# Mutating an antibody Fv against a putative integron gene cassette protein

The target is a bacterial putative integron gene cassette protein.

Target sequence: MTKLTTRDSNGHDVRIGDSIRVLSLDMDAFDFLQENERNDIESMIDEVFEVEDTYKSGTAKITKSLNRGRGRSETHTITLLPMQFQLVQSTLAGV

Starting Fv, numbered sequentially along each chain: VH: QVQLEQSGAEVKKPGSSVKVSCKASGPTSDRYIDSWVRQAPGQGLEWMGRIIPIAGLTNYAQKFQGRVTFTADKSTATSYMELRSLKSEDTAVYYCARKEAESSSTPYDVWGLGTTVTVSS VL: DIVMTQSPLSLPVIPGEPASISCRSSQSLVNSNGNTLLDWYLQKPGQSPQLLIYLASNRFSGVPDRFSGSGSGTDFTLTISRVEAEDVGVYYCLQSLNSSSQTFGGGTKLEIK

The predicted pose of the binder on its target:
């Protein structure tokens, strides 16, 4: 089974389990959402997330969890293009 | 008018996974929201989550977080719902429902016919 | 999650008579734009849900004018002015104020006496 990797904005290989920083989002793609949803998604910029999946398109999947108290959480899962993220920490630590 | 065609009924063992498809036909745009809604026998409707393909955004109800994955394939106009680690409580009819992503206020005006998933030991 | 409570659970009616179905939310469903994000659906026996009312009071295209929705904030009512036999089924309200975590009411079964 070939493992799926993508590349970050600097051309570094990124794989499932790596930590990435979100550099940018195309907020126009979210213009029809309610303001609070848009704010939640925009808050992901400059934050670090673990890569959950990668696709042949070159995109990486991440999730932000928002703690709403009392054991409740709300999540937003998005896909990012290579130019939108930067590798922070590889699961291949020590290489 | 958009129509949503769902894949056929499934019988599954506990611990396995199921992947239900929802194919759109008719006049469509790429600005849509697909939601998945299930209904256990004799029970009400339960929202499972949504996917917004053009935005690359997916939201799962907390109950299903970690067990469910939504995907969409634009080339075939098909959305998918995969539910893993099935239990007998997952026996239900699974619906896909669509709304336009033109404003935050649009309703689910198109529904699939449902896919019966039976989980039996 | 926003809790949606419907009443009654079962509503037997005589054809030609009015019917009212209640839906209550645990918090206001009015968004910052002043829209009330409450929709009503009917599931006829053996069928998929179908949209009746959106934004609390707007009738969807093709829905008979005997159906009307009212209310705002946390208290909502679906009214059928003259029940017909084809109206039997289960009625559900849906909140989408929290669009990332939407919630249906428990349903109200409309039956002919």
């Amino acid at each position: 089974m070939t493992k799926l990797t993508t590349r970050d904005s600097n051309g570094h290989d990124v794989r499932i389990g790596d930590s990435i920083r979100v550099l940018s989002l195309d907020m126009d793609a979210f213009d029809f959402l309610q303001e609070n949803e848009r704010n939640d998604i925009e808050s992901m910029i400059d934050e670090v997330f673990e890569v959950e999946d990668t696709y042949k398109s070159g995109t990486a999947k991440i999730t932000k969890s928002l703690n709403r108290g009392r054991g409740r959480s709300e999540t937003h899962t998005i896909t990012l293009l290579p130019m939108q993220f930067q590798l922070v920490q590889s699961t291949l630590a020590g290489v | 008018q958009v129509q949503l065609e769902q894949s056929g009924a499934e019988v599954k063992k506990p611990g396995s996974s199921v992947k239900v498809s929802c194919k759109a036909s008719g006049p469509t745009s790429d600005r849509y929201i697909d939601s998945w809604v299930r209904q256990a026998p004799g029970q009400g409707l339960e929202w499972m989550g949504r996917i917004i393909p053009i935005a690359g955004l997916t939201n799962y109800a907390q109950k299903f977080q970690g067990r469910v994955t939504f995907t969409a394939d634009k080339s075939t106009a098909t959305s998918y719902m995969e539910l893993r680690s099935l239990k007998s409580e997952d026996t239900a009819v699974y619906y896909c429902a669509r709304k336009e992503a033109e404003s935050s206020s649009t309703p689910y005006d198109v529904w699939g016919l449902g896919t019966t998933v039976t989980v039996s030991s | 999650d926003i809790v949606m409570t419907q009443s009654p659970l079962s509503l037997p009616v005589i054809p030609g008579e009015p019917a009212s179905i209640s839906c209550r939310s645990s918090q206001s469903l009015v968004n910052s734009n002043g829209n009330t994000l409450l929709d009503w659906y009917l599931q006829k026996p053996g069928q998929s849900p179908q949209l009746l009312i959106y934004l609390a009071s707007n009738r969807f295209s093709g829905v008979p004018d005997r159906f009307s929705g009212s209310g705002s904030g946390t208290d909502f009512t679906l009214t059928i002015s003259r029940v017909e036999a084809e109206d039997v089924g289960v009625y559900y309200c849906l909140q989408s104020l929290n669009s990332s975590s939407q919630t249906f009411g428990g349903g109200t079964k409309l039956e002919i006496k």

The structures and binding outcomes described here all come from computational prediction, and none has been measured.

The first step is heavy S103T, and predicted affinity falls. Serine and threonine at this CDR-H3 position both only graze target F32, but nearby heavy A101 loses its packing against that ring. The branched side chain may unsettle the loop, and the starting design remains the parent sequence.

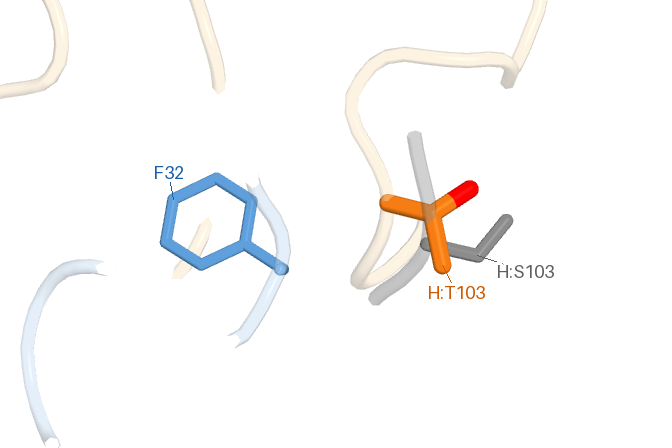
Heavy S103T beside target F32, with the old side chain in gray, the new one in orange and the target in blue. Each close-up shows one of several predicted models, with close polar atoms joined by dashes; only those that persist from model to model count as bonds in the text.

Heavy L57Y, in CDR-H2, leaves predicted affinity about the same. The leucine lies against target F30, I41 and H76. Tyrosine keeps these contacts and adds hydrogen bonds to target E37 and H76, while heavy I33 meets target F32. The new bonds may only repay the cost of taking polar groups out of water, and the mutation is not kept.

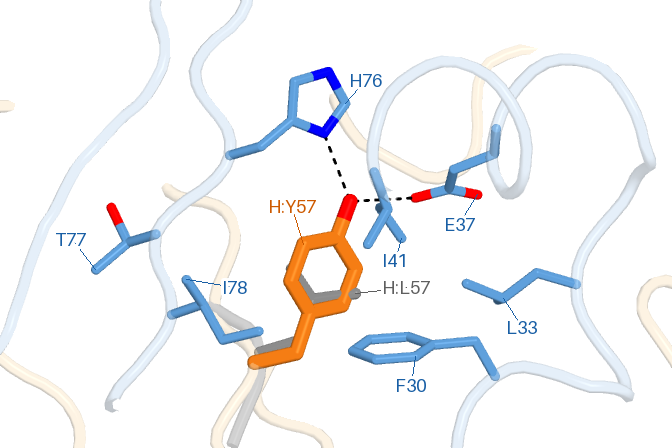
Heavy L57Y among target F30, E37, I41 and H76.

With light L37F, predicted affinity rises. Leucine at this CDR-L1 position scarcely reaches target Q34, whereas phenylalanine rests against it, plausibly because the longer, flat side chain offers the glutamine a broad surface. Heavy I33 also gains contact with target F32. The mutation joins the parent sequence.

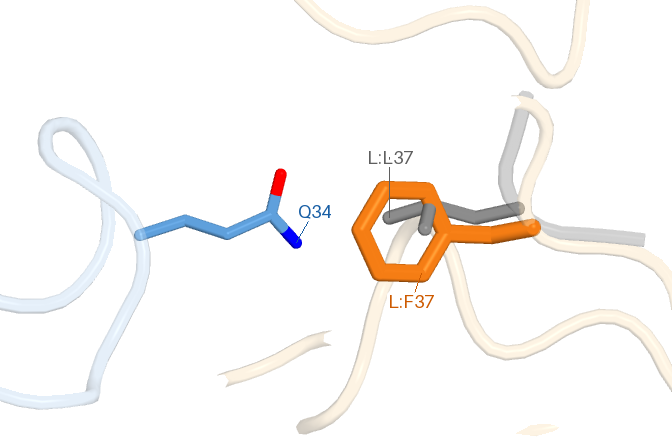
Light L37F next to target Q34.

The next step combines heavy R31S + heavy S104Y + light S96G + light N98F, and predicted affinity falls sharply. Heavy Y104 keeps the backbone hydrogen bond to target F32 and spreads over target F32, L33 and Q34, and the light G96 backbone bonds to Q34. However, heavy S31 cannot make the arginine's salt bridge to target D31, and light F98 trades a hydrogen bond to target E74 for packing against target N36. The polar losses may outweigh the added contact, though no single mutation can be blamed. The set is discarded.

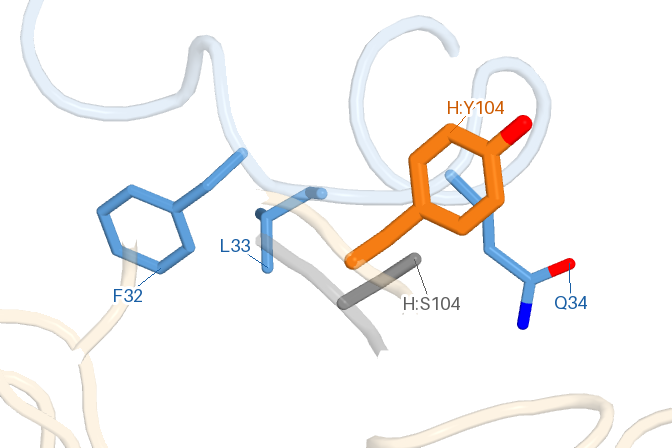
Heavy S104Y with target F32, L33 and Q34.

Heavy L57S + heavy T58Q + heavy A101L + heavy S104M lowers predicted affinity. The small heavy S57 still touches target F30 but gives up I41 and H76, and heavy M104 lies against target F32 and Q34 without the backbone bond to F32. Heavy Q58 adds packing to its backbone bond with target T77, and heavy L101 stays on F32. Elsewhere, the salt bridge from heavy R50 to target E37 is among the losses. An underfilled hydrophobic patch is one possible cause, and the parent sequence stands.

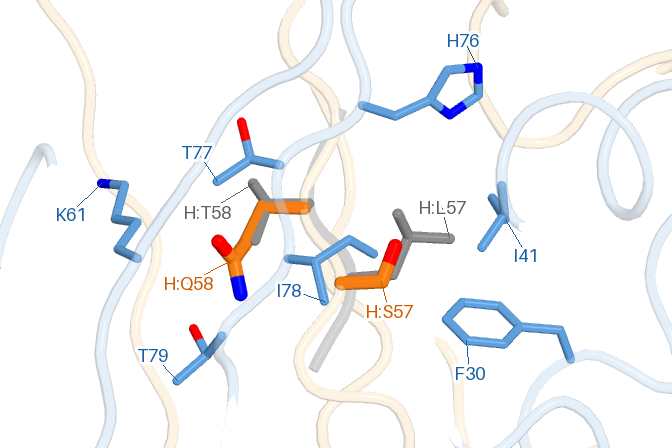
Heavy L57S + heavy T58Q near target F30, I41, H76 and T77.

After heavy A101F, predicted affinity falls steeply. Both side chains contact target F32, but with phenylalanine the backbone bond from heavy S104 to F32 disappears. Target Q34 also exchanges its hydrogen bond with light N31 for one with the light S96 backbone. The space beside F32 appears too tight for a second ring, so alanine stays.

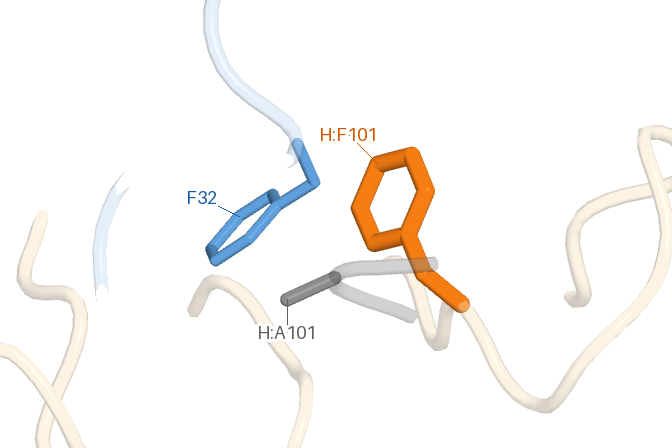
Heavy A101F and target F32.

Heavy G56L + heavy N59A + heavy S104Q + light S99N brings a fall in predicted affinity, and the Fv shifts on the target. In the parent sequence, heavy G56 and T58 pair backbone to backbone with target strand residues T79 and T77, and heavy N59 bonds to target T75 and H76. All these bonds vanish, leaving heavy L56 against target T77 and heavy A59 against target E74. Heavy Q104 and light N99 keep their bonds to target F32 and E37 and reach target L33 and Q34, respectively. These additions apparently cannot replace the strand pairing, and none of the mutations is retained.

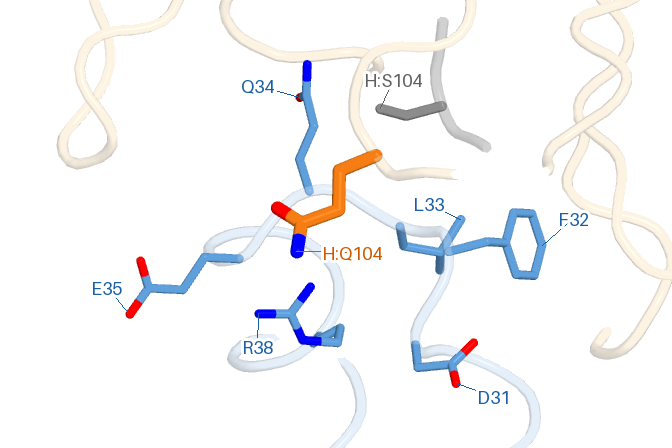
Heavy S104Q near target F32, L33 and Q34.

Light S100P, in CDR-L3, raises predicted affinity. Serine only brushes target E37, E74 and H76, while proline settles against H76. Neighboring light S99 gains a backbone bond to target N36 and packing with E37, and the light S96 backbone bonds to target Q34, although light N31 and N98 lose their hydrogen bonds. Proline may help by filling space or by restraining the loop. It is carried forward.

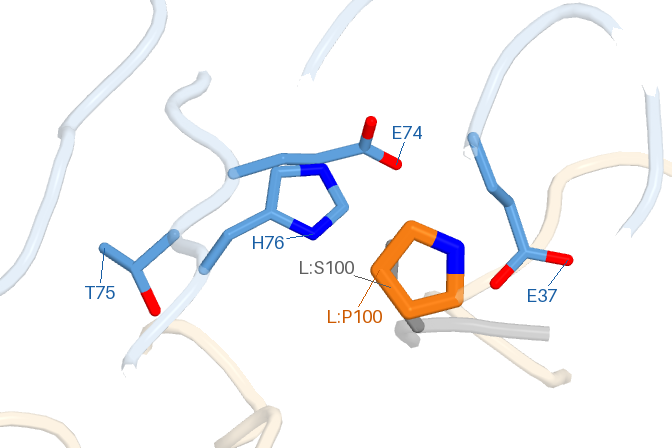
Light S100P facing target E37, E74 and H76.

The following step, heavy G56E, makes predicted affinity fall. The backbone bond to target T79 survives, the glutamate adds packing against T79, and no contact is lost, so the contacts do not explain the result. Glycine may allow a backbone shape that other residues find costly, and it remains in place.

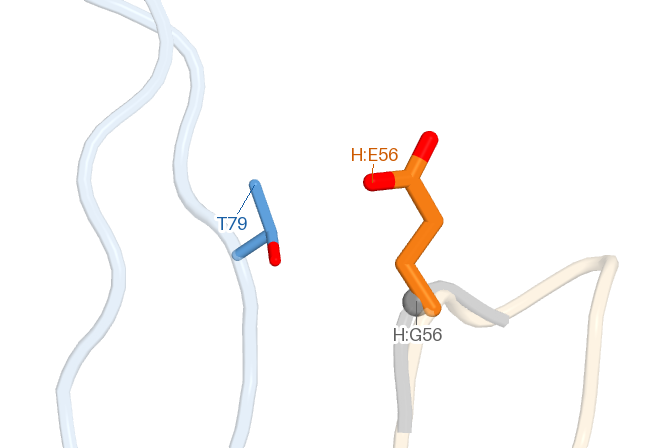
Heavy G56E beside target T79.

When heavy L57Y + heavy T58S + heavy K99R + light P100Y are made together, predicted affinity rises. Heavy Y57 covers target F30, I41 and H76 as leucine does, and adds a hydrogen bond to H76. Light Y100 extends beyond the proline's contact with H76 to target E37 and E74, and bonds to target D40. Heavy S58 preserves the backbone bond to target T77, and neither side chain at heavy 99 makes a lasting target contact. Heavy N59 and light S96 lose their hydrogen bonds. Fuller packing around H76 is a plausible reason for the gain, but this step cannot apportion credit. All four mutations enter the parent sequence.

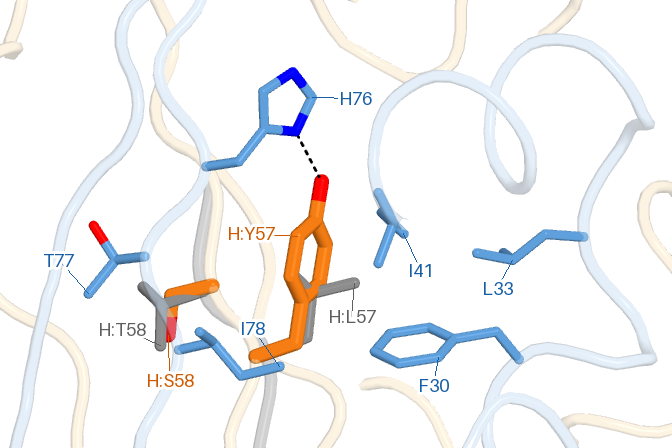
Heavy L57Y + heavy T58S with target F30, I41, H76 and T77.

With heavy I52F + heavy Y57T + light F37L + light Y100F, predicted affinity falls. Heavy T57 touches target F30 and I78 but no longer I41 or H76, and light L37 lets go of target Q34. Heavy F52 keeps target F32 while exchanging L33 for A29 and F30. Light F100 packs more widely but cannot hydrogen-bond to target D40, and the heavy R50 salt bridge is lost. Undoing the earlier gain at light 37 and shrinking heavy 57 are likely contributors. The parent sequence is unchanged.

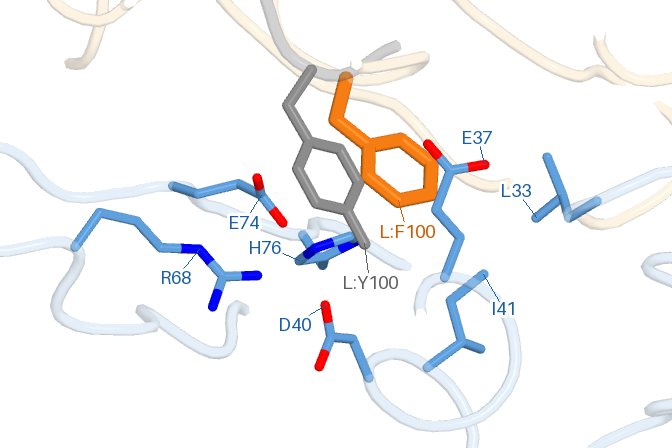
Light Y100F among target L33, E37, D40, I41, E74 and H76.

Heavy S104E makes little difference to predicted affinity. Like serine, glutamate bonds through its backbone to target F32 and lies against target Q34, to which light N31 regains a hydrogen bond. A main-chain interaction can plausibly tolerate such a change of side chain. Serine is retained.

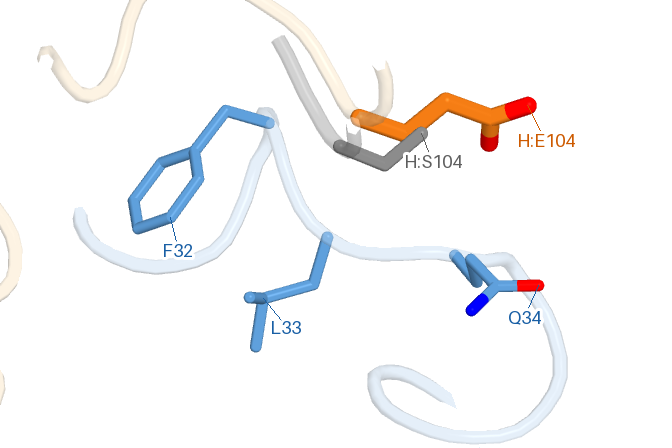
Heavy S104E alongside target F32, L33 and Q34.

On making heavy Y57L alone, predicted affinity falls. Leucine still covers target F30, I41 and H76 and also reaches I78, but the hydrogen bond from this position to H76 goes, as does that from light Y100 to target D40. Bonds recovered by heavy N59 and light N31 do not compensate. Since tyrosine offers no clear advantage in the starting design, its value seems to depend on its surroundings, perhaps on the ring at light 100 that shares H76 with it. Heavy Y57 stays.

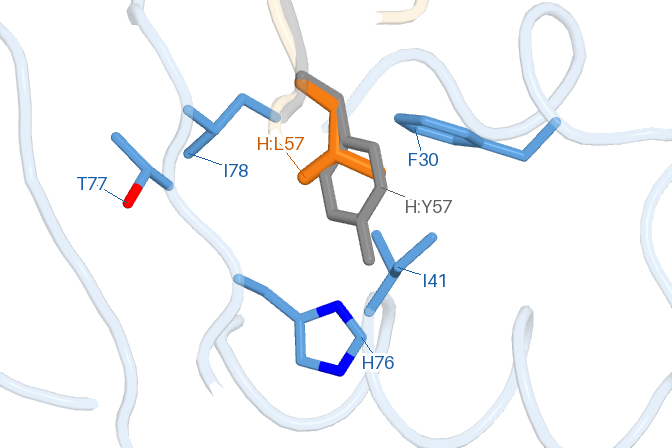
Heavy Y57L with target F30, I41, H76 and I78.

Light N31T leaves predicted affinity essentially level. Asparagine and threonine both only skim target Q34 in this setting, and no other contact changes. The mutation is not adopted.

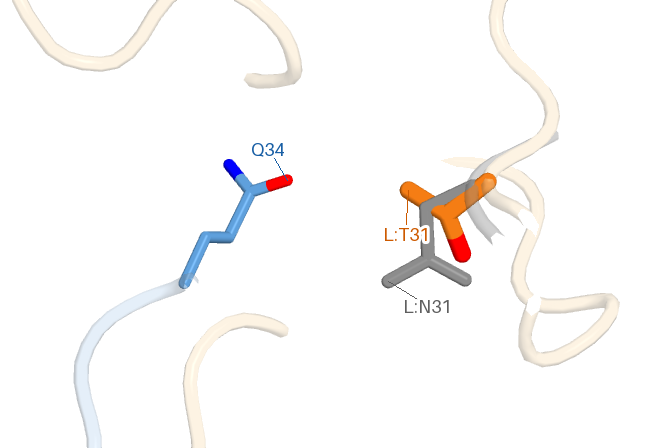
Light N31T near target Q34.

Under heavy R31Q + heavy S103N + light S96I + light L97G, predicted affinity falls. Heavy 103 and light 96 remain at the fringes of target F32 and Q34, and light G97 keeps the backbone bond to Q34. The one clear change is that neutral heavy Q31 loses the salt bridge to target D31. Both steps that remove this arginine fare worse, which suggests that the charge pair matters, although neither isolates it. The set is dropped.

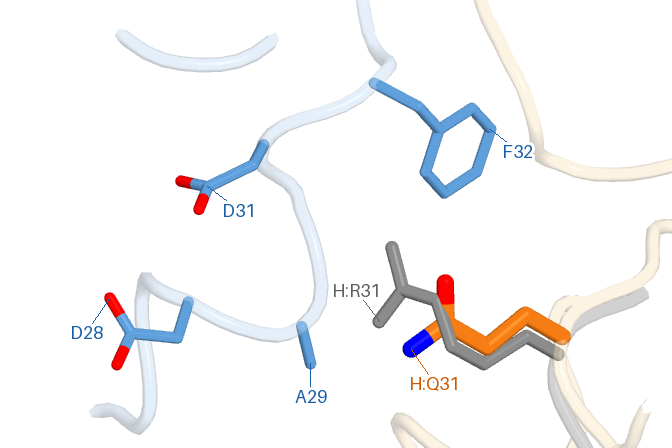
Heavy R31Q opposite target D28, A29, D31 and F32.

With light Y100F alone, predicted affinity holds about steady. Phenylalanine keeps the packing against target E37, E74 and H76, and replaces the hydrogen bond to target D40 with packing against D40 and I41. The ring therefore seems to matter more than its hydroxyl. Heavy R50 loses its salt bridge to E37 and heavy Q65 its bond to target T75, perhaps offset by new bonds from light N31 and S99. The parent sequence keeps tyrosine.

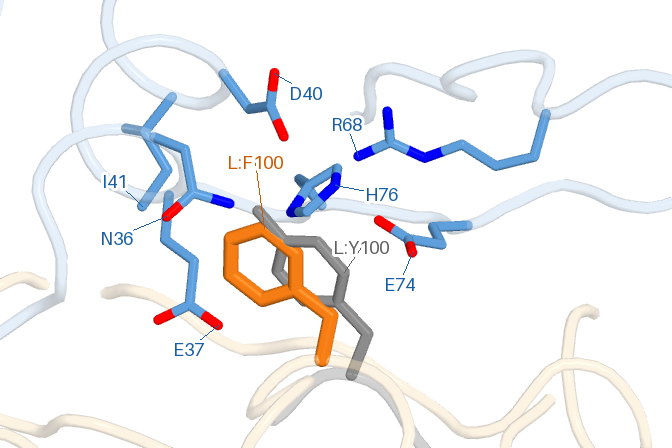
Light Y100F with target E37, D40, I41, E74 and H76.

The best design carries heavy L57Y + heavy T58S + heavy K99R + light L37F + light S100Y. Its predicted affinity is far above that of the starting Fv, and its interface is modelled with confidence.

Final Fv: VH: QVQLEQSGAEVKKPGSSVKVSCKASGPTSDRYIDSWVRQAPGQGLEWMGRIIPIAGYSNYAQKFQGRVTFTADKSTATSYMELRSLKSEDTAVYYCARREAESSSTPYDVWGLGTTVTVSS VL: DIVMTQSPLSLPVIPGEPASISCRSSQSLVNSNGNTFLDWYLQKPGQSPQLLIYLASNRFSGVPDRFSGSGSGTDFTLTISRVEAEDVGVYYCLQSLNSYSQTFGGGTKLEIK

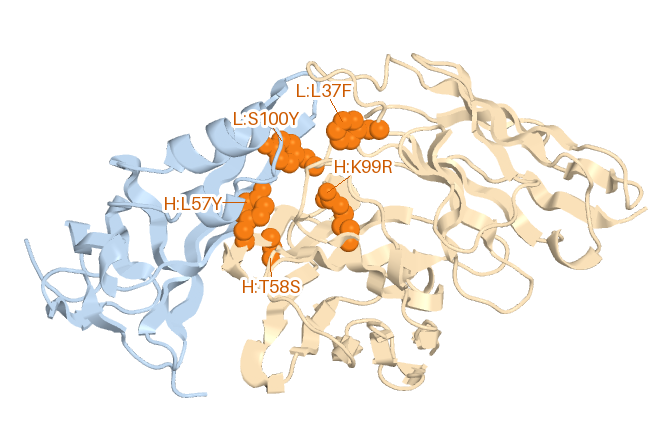
The whole final complex, with the target in pale blue, the Fv in pale orange and the side chains that differ from the start as orange spheres.

Against this target, the predictions favor aromatic side chains where there is room for them. These are phenylalanine at light 37 against target Q34, tyrosine or phenylalanine at light 100 over target E37, E74 and H76, and, in that company, tyrosine at heavy 57 on target F30, I41 and H76. They also favor keeping arginine at heavy 31 opposite target D31, glycine at heavy 56 and serine or threonine at heavy 58 along the target strand at T77 and T79, and the backbone bond from heavy 104 to target F32, which serine and glutamate support about equally. They argue against a bulky ring at heavy 101, threonine at heavy 103, small polar residues at heavy 57, and extra packing that comes at the expense of backbone hydrogen bonds to target F32, T77 and T79.